Substitutions in a minibinder against a Ruminococcus Fic/DOC family protein

The target was a Fic/DOC family protein from Ruminococcus.

Target sequence: MSSTSLHRTLFGDLYDWAGCLRTINISKKGTVFCDHSELERLGTLKFKRLAAQNFLCGLSDAEFLDETAELYHELNMLHPFREGNGRTLRLFITLLTRNAGRDIDFAKCGTDMLIIAAIKAAQGDLSMLRDVFGEMISPSM

Starting binder: MSKEELIKLRFKFLRLAYEIVFGPDRIKNKEEAKKKTRELIELFDKAGDKEFAEEAKELLKIVEELED

Predicted structure:
Amino acid sequence: MSSTSLHRTLFGDLYDWAGCLRTINISKKGTVFCDHSELERLGTLKFKRLAAQNFLCGLSDAEFLDETAELYHELNMLHPFREGNGRTLRLFITLLTRNAGRDIDFAKCGTDMLIIAAIKAAQGDLSMLRDVFGEMISPSM
Amino acid sequence: MSKEELIKLRFKFLRLAYEIVFGPDRIKNKEEAKKKTRELIELFDKAGDKEFAEEAKELLKIVEELED
């Protein structure tokens, strides 16, 4: 694969992330042009489901890792602007993790790596995000 | 504070933190969010829950940085 193809693949990942935001709006076409209030409604439903899951308490280590990475991805997709909101999302995940009797250290992963992992998750490949969360949630080295 | 009361307080905190991220009130009422967060800091301090008191302080920093 040429360097041009690699560069296009990287930009394609960023473009697909923006496309996922459009996909959210498009898949709610009758409600897509309803704006942020529909996103807030979907976020409220997600919180209710999280509460019904007992805030991910009582899970095995592997289950908690998978659920937390997936939750991060889902909440990130509902919140299209990363500036400022990324810190709040990370804080919420930290609170959830500590409430479940575990710990998370976002400093174990570079900000760029988490962003790239989130972009790949938006393309349907959560493997990198799970690996990143595995390093951040795992017991300290 | 009883263990049951502490669990309810942690749930209230999780709900507030989530609403600040995804709820309509985050943008509309910054001062109310600050008031609720300061209240949580005090309650967690009184309960001796240092971890959640520190997290509530971090949440307050985020709320103070929100634009009206």

All structures and binding outcomes described here are computational predictions, and none was measured experimentally.

The first mutant combined Arg26His and Ile62Pro. Binder Arg26, in a loop, had no stable target contact, while Ile62 in helix 3 lay against target Arg87, Thr88 and Leu91. The mutant was predicted to bind much more weakly, and no reliable complex was obtained. Proline lacks the backbone NH that a helix needs, so it may have distorted helix 3.

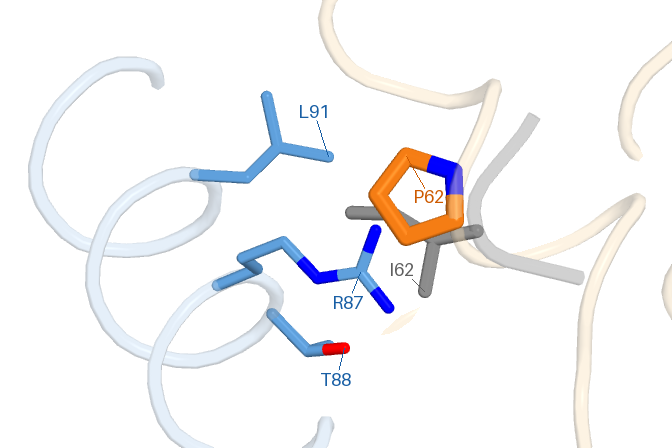
Ile62Pro, overlaid on the earlier pose near target Arg87, Thr88 and Leu91, with the old side chain gray, the new one orange and target residues blue. Only one of the repeated predictions is pictured each time, with dashes for its possible hydrogen bonds; the description keeps to bonds found in a majority of the models.

Tyr18Glu and Glu58His were tested together. Tyr18 in binder helix 1 hydrogen-bonded to the backbone of target Gly43 and contacted Phe47, Leu75 and Phe92, whereas Glu58 only grazed target Leu91. The pair was expected to reduce affinity sharply and left the binding mode uncertain. A carboxylate among nonpolar residues was the likelier cause, since burying a charge is costly.

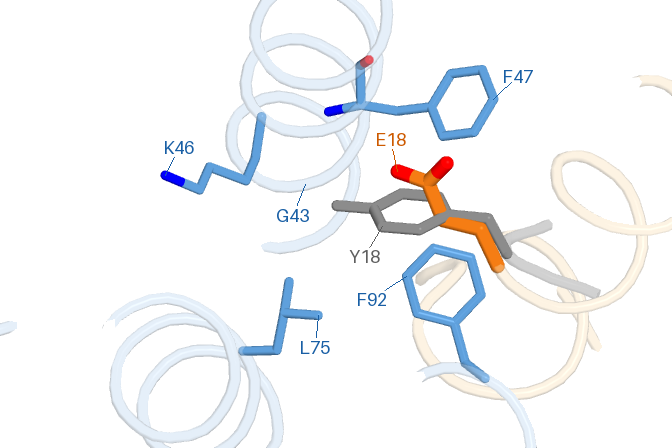
Tyr18Glu, overlaid on the earlier pose near target Gly43, Phe47, Leu75 and Phe92.

Another mutant carried Leu14Ile, Tyr18Gly, Phe22Met and Arg26Leu. Besides the Tyr18 contacts, these put at stake the packing of Leu14 on target Phe55, Leu95 and Asn99, and of Phe22 on target Leu75 and His79. Predicted affinity was essentially unchanged, and the starting design was retained. Ile14 met target Phe55, Phe92, Leu96 and Asn99, while Gly18 made only marginal contact. Met22 reached target Gly43, Phe47 and Leu75, perhaps compensating for the missing tyrosine ring.

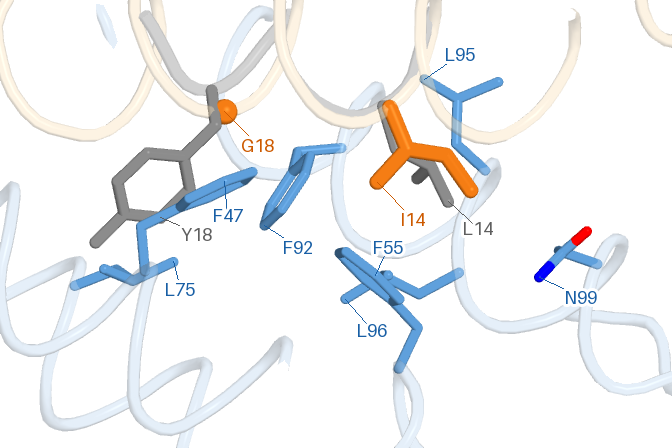
Leu14Ile and Tyr18Gly near target Phe47, Phe55, Phe92 and Leu96.

Leu59Phe altered a helix 3 residue that rested on target Leu91. This mutant was predicted to bind more tightly and became the best design so far. Phe59 kept the same partner, and its larger ring may have covered that nonpolar side chain more fully.

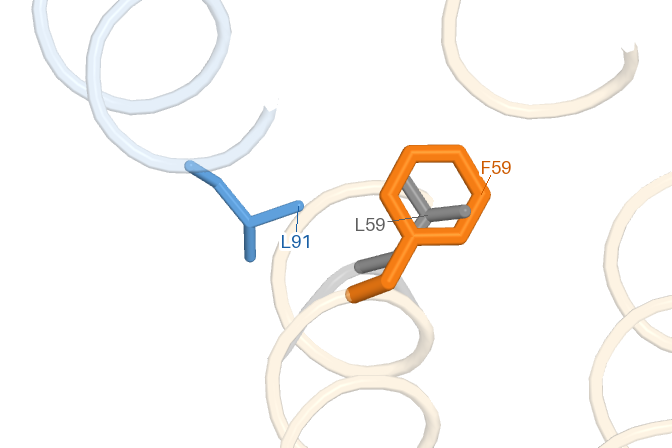
Leu59Phe beside target Leu91.

Phe11Tyr, Phe13Tyr, Ile27Glu and Phe52Tyr were then added to that design. Phe11 had touched target Phe55, Phe13 target Leu95, and Phe52 target Leu95, Arg98 and Asn99; Ile27 had no regular partner. The mutant was predicted to bind far more weakly, without a credible pose. The added hydroxyl groups may have been poorly accommodated on this largely nonpolar surface, although no substitution could be singled out.

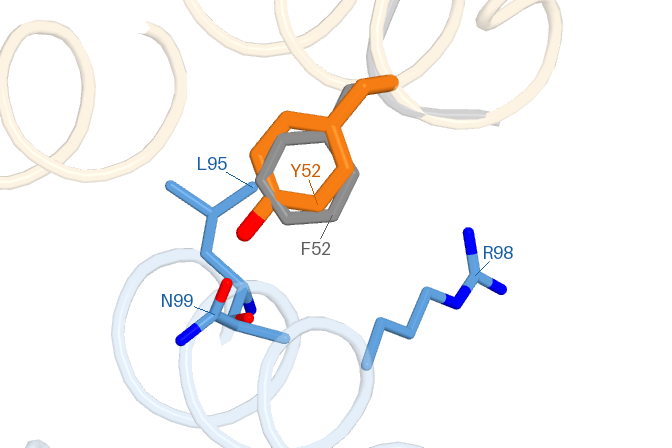
Phe52Tyr, overlaid on the earlier pose near target Leu95, Arg98 and Asn99.

Leu14Asn was paired with Glu65Gln. In the best design so far, Leu14 sat among target Phe55, Phe92, Leu95, Leu96 and Asn99, and Glu65 formed a salt bridge with target Arg87. A large reduction in affinity was expected, and the binder could not be placed with confidence. Both a polar amide in a hydrophobic site and the loss of a charge pair could have contributed.

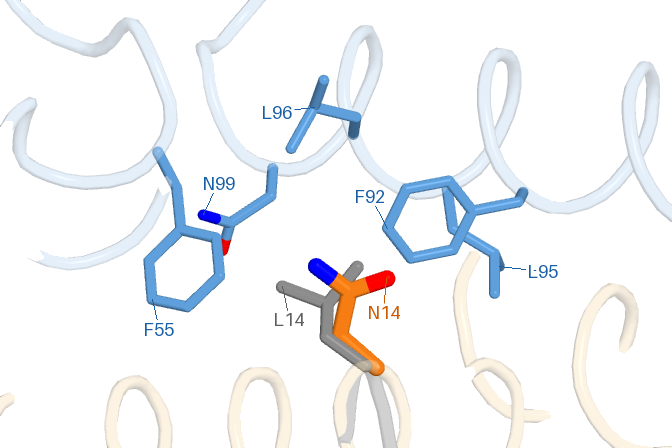
Leu14Asn, overlaid on the earlier pose near target Phe55, Phe92, Leu95 and Leu96.

The next mutant comprised Leu14Ile, Ala17Gln, Glu55Asp and Glu65Asn. Leu14 and Glu65 had the partners just described, Ala17 lightly touched target Phe92 and Leu95, and Glu55 contacted target Leu95 and formed a salt bridge with Arg98. It was predicted to bind much more weakly and gave no dependable complex. Because Ile14 had been tolerated in another combination, the long, polar Gln17 or the altered acidic residues were more plausible causes.

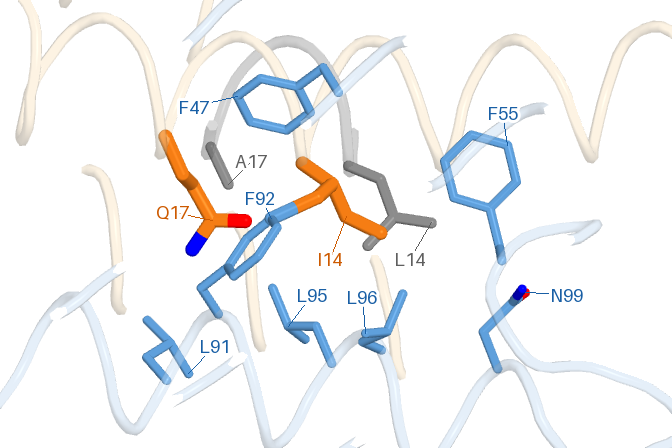
Leu14Ile and Ala17Gln near target Phe55, Leu91, Phe92 and Leu95.

Arg26Lys was tested alone. In the model of the best design so far, Arg26 formed a salt bridge with target Glu40. The substitution was expected to reduce affinity and was not kept. Lys26 held no stable contact despite its positive charge, suggesting that the reach or hydrogen-bonding geometry of arginine suited this loop better.

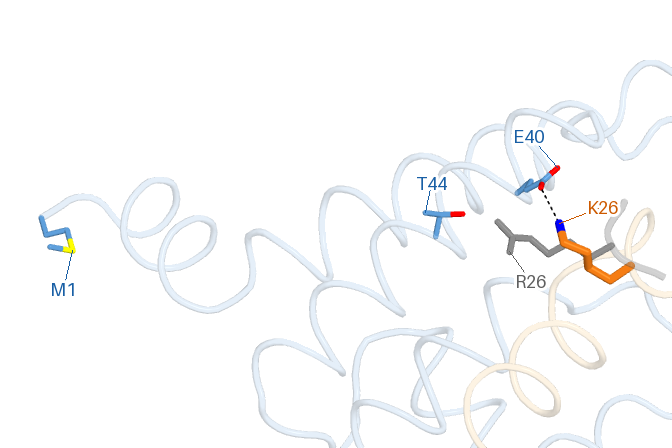
Arg26Lys with target Met1, Glu40 and Thr44.

Arg10Ala, Tyr18Phe, Pro24Phe and Asp25Glu were introduced together. Arg10 had brushed target Arg98 and Asn99, Tyr18 still bonded to target Gly43, Pro24 lay on target Arg82, and Asp25 skimmed target His36. Binding was predicted to be far weaker, with no well-defined pose. Phe18 could not make the tyrosine hydrogen bond, but Gly18 had also lacked it without a net penalty, so the cause remained unclear.

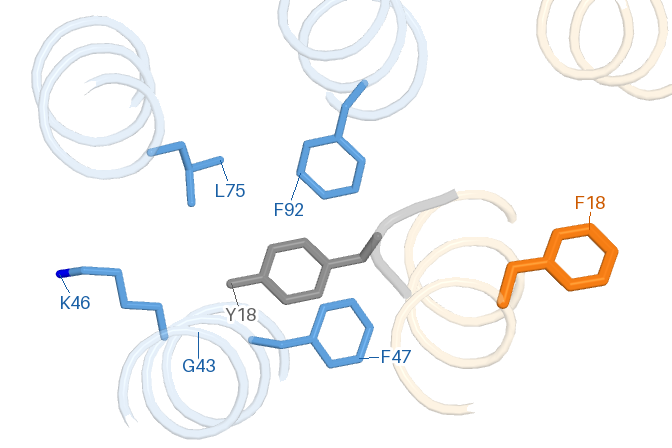
Tyr18Phe, overlaid on the earlier pose near target Gly43, Phe47, Leu75 and Phe92.

Phe11Leu and Pro24Tyr replaced residues that contacted target Phe55 and Arg82, respectively. The mutant was predicted to bind about as tightly as the best design so far and was not adopted. Leu11 still met target Phe55, so an aromatic ring appeared unnecessary there. Tyr24 touched target Asn85 as well as Arg82, with no evident net benefit.

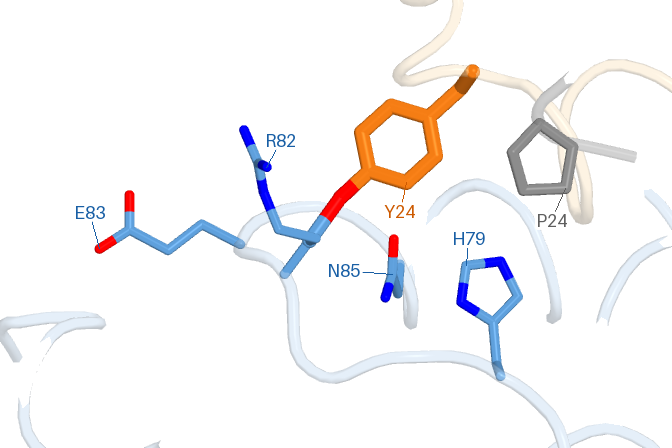
Pro24Tyr near target Arg82 and Asn85, with the earlier binder overlaid on the new pose.

A further mutant contained Phe22Tyr, Arg26Leu, Glu55Asp and Glu65Leu. Phe22 had made only light contact with target His79, while Arg26, Glu55 and Glu65 paired with target Glu40, Arg98 and Arg87, respectively. Little change in affinity was expected, and the substitutions were not carried forward. The binder shifted, with Tyr22 settling on target Leu75 and Phe92 and Asp55 keeping its salt bridge. Leu26 and Leu65 had no lasting partners, but Pro24 now touched target Glu40 and Glu58 paired with target Arg87, which may have offset those losses.

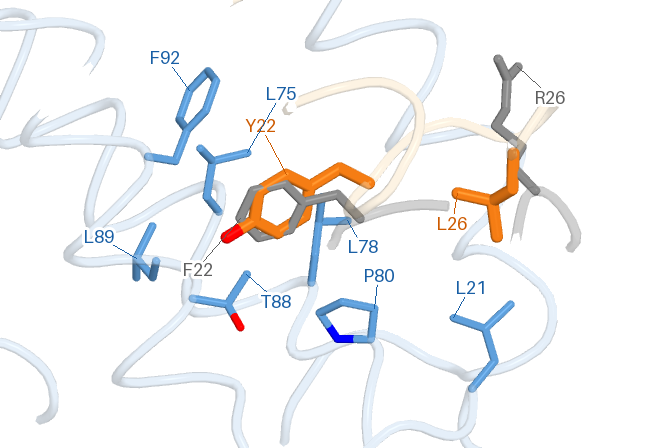
Phe22Tyr and Arg26Leu, with target residues including Leu75, Leu78 and Phe92.

Tyr18Thr, on its own, replaced the ring that lay against target Gly43, Phe47, Leu75 and Phe92. This mutant was predicted to bind much more weakly, and its placement was unreliable. The short, polar threonine probably left the hydrophobic site underfilled, and there was no accompanying Met22 to compensate as there had been with Gly18.

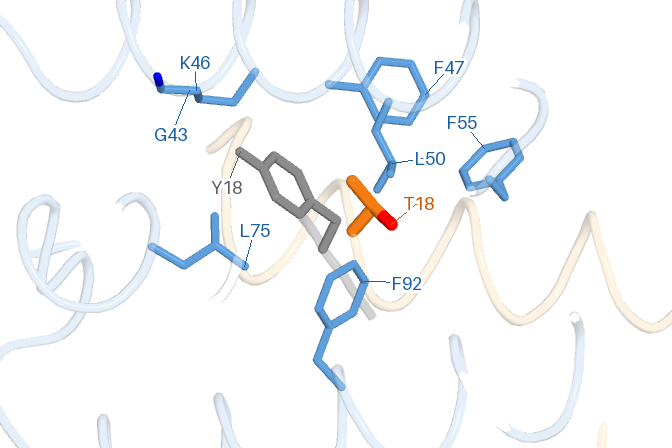
Tyr18Thr near target Gly43, Phe47, Leu75 and Phe92.

Phe11Leu, Arg15Lys, Val21Leu and Gly23Ser were combined next. Phe11 and Arg15 had rested on target Phe55 and Phe47, respectively. Val21 contacted target Thr88 and made a backbone hydrogen bond to Arg82, which Gly23 also grazed. The combination was expected to enhance affinity greatly and became the best design so far. Leu11 and Lys15 kept their partners, Ser23 lightly touched target Glu40, and Leu14 lost contact with target Phe55. Leu21 lay against target His79, Thr88 and Leu89, so its longer side chain was a plausible source of the gain, although it was not tested alone.

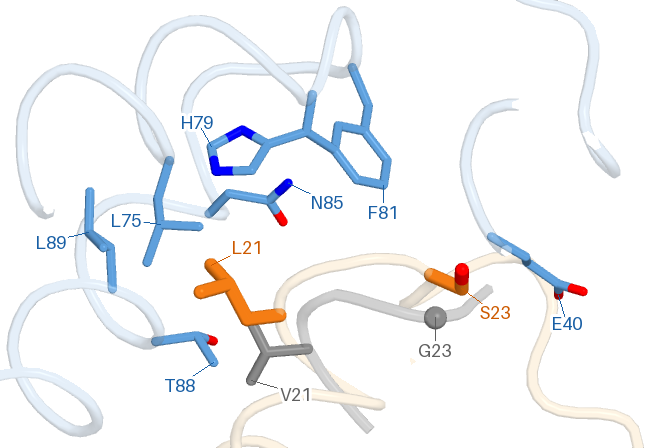
Val21Leu and Gly23Ser near target Glu40, His79, Thr88 and Leu89.

That design then received Leu14Asn, Ile20Met, Phe22Leu and Phe59Glu. Leu14 had contacted target Phe92, Leu95, Leu96 and Asn99, and Ile20 just reached target Thr88. Phe22 now lay among target Leu39, Gly43, Leu75 and Leu78, and Phe59 covered target Leu91. The mutant was predicted to bind far more weakly and produced no convincing complex. Polar Asn14 and charged Glu59 both faced hydrophobic partners and were the likeliest liabilities.

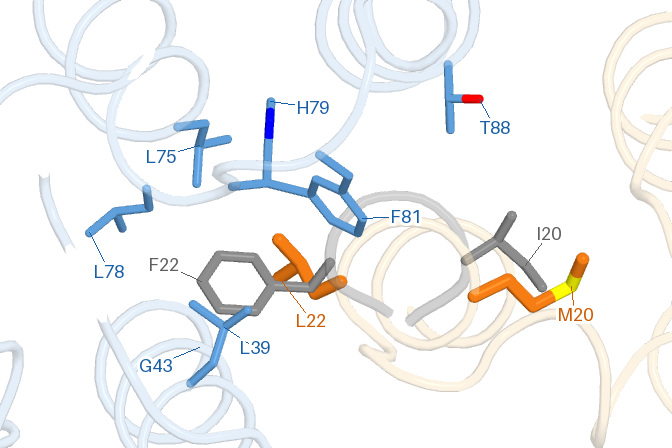
Phe22Leu and Ile20Met, overlaid on the earlier pose near target Leu39, Leu75, Leu78 and Thr88.

Ala17Val and Tyr18Leu changed adjacent residues in helix 1. Ala17 had been in slight contact with target Thr88, Leu91, Phe92 and Leu95, and Tyr18 retained its packing and its hydrogen bond to target Gly43. The pair was expected to enhance affinity, making this the best design so far. Val17 packed against target Leu91 and Phe92, and Leu18 against target Lys46, Phe47, Leu75 and Phe92. Phe22 gained target Leu42, while Leu14 lost target Asn99. A closer nonpolar fit apparently outweighed the lost hydrogen bond, though the two contributions could not be separated.

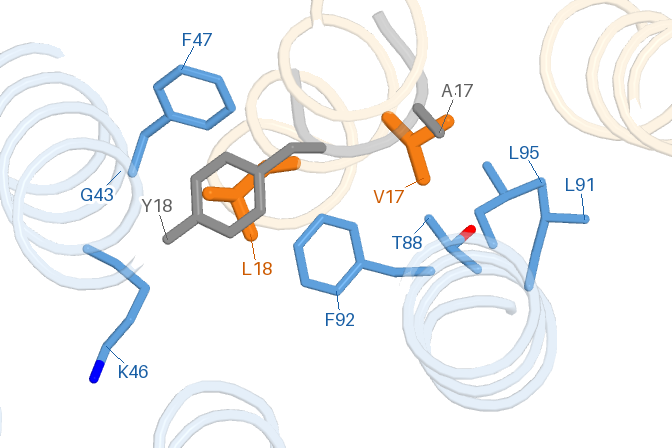
Ala17Val and Tyr18Leu near target Lys46, Phe47, Leu91 and Phe92.

Leu14Tyr, Phe22His, Pro24Glu and Ile62Lys were applied to this design. Leu14 had contacted target Phe92, Leu95 and Leu96, and Phe22 occupied a site lined by target Trp17, Leu39, Leu42, Gly43, Lys46, Leu75 and Leu78. Pro24 brushed target Arg82, and Ile62 lay on target Arg87. Much weaker binding was predicted, with no trustworthy pose. Tyr14 may have been too bulky, His22 too polar, or Lys62 repelled by the target arginine.

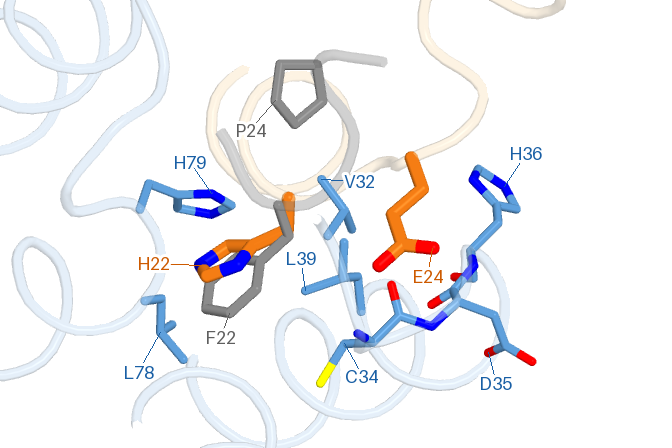
Phe22His and Pro24Glu, overlaid on the earlier pose near target His36, Leu39, Leu78 and His79.

The best design overall carried Leu59Phe, Phe11Leu, Arg15Lys, Val21Leu, Gly23Ser, Ala17Val and Tyr18Leu. It had a confidently modelled interface and was predicted to bind much more tightly than the starting binder.

Final binder: MSKEELIKLRLKFLKLVLEILFSPDRIKNKEEAKKKTRELIELFDKAGDKEFAEEAKEFLKIVEELED

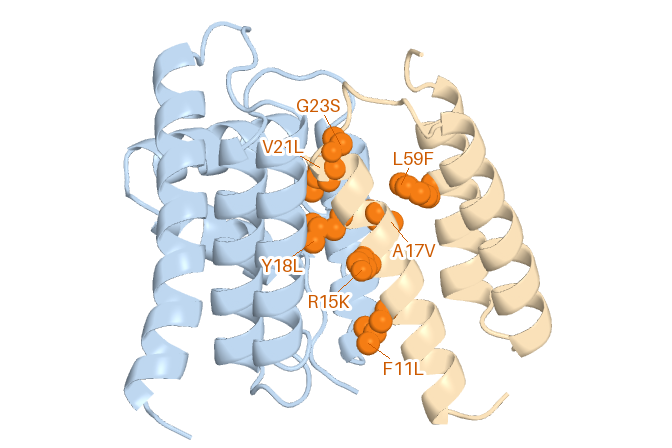
The final complex, with the target pale blue, the binder pale orange and side chains that differ from the start as orange spheres.

For this target, the predictions favored a hydrophobic face on binder helix 1. Leu14, Val17 and Leu18 surrounded target Phe92, Leu21 reached target Thr88 and Leu89 while its backbone bonded to His79, and Phe22 filled the site around target Leu39, Leu75 and Leu78. Leu11, Phe13 and Lys15 extended this face to target Phe55, Leu95 and Phe47, respectively. On helix 3, the predictions favored Phe59 over leucine against target Leu91. Nonpolar Phe52 and Ile62 were retained alongside it, as were acidic residues at 55 and 65 opposite target Arg98 and Arg87, although replacing Glu65 was tolerated when Glu58 took over its salt bridge.

The predictions argued against threonine at binder position 18 and lysine in place of Arg26. Less certainly, because they appeared only in combinations, the changes to avoid were polar or charged replacements at 14, 17, 18 and 59, histidine at 22, and proline or lysine at 62.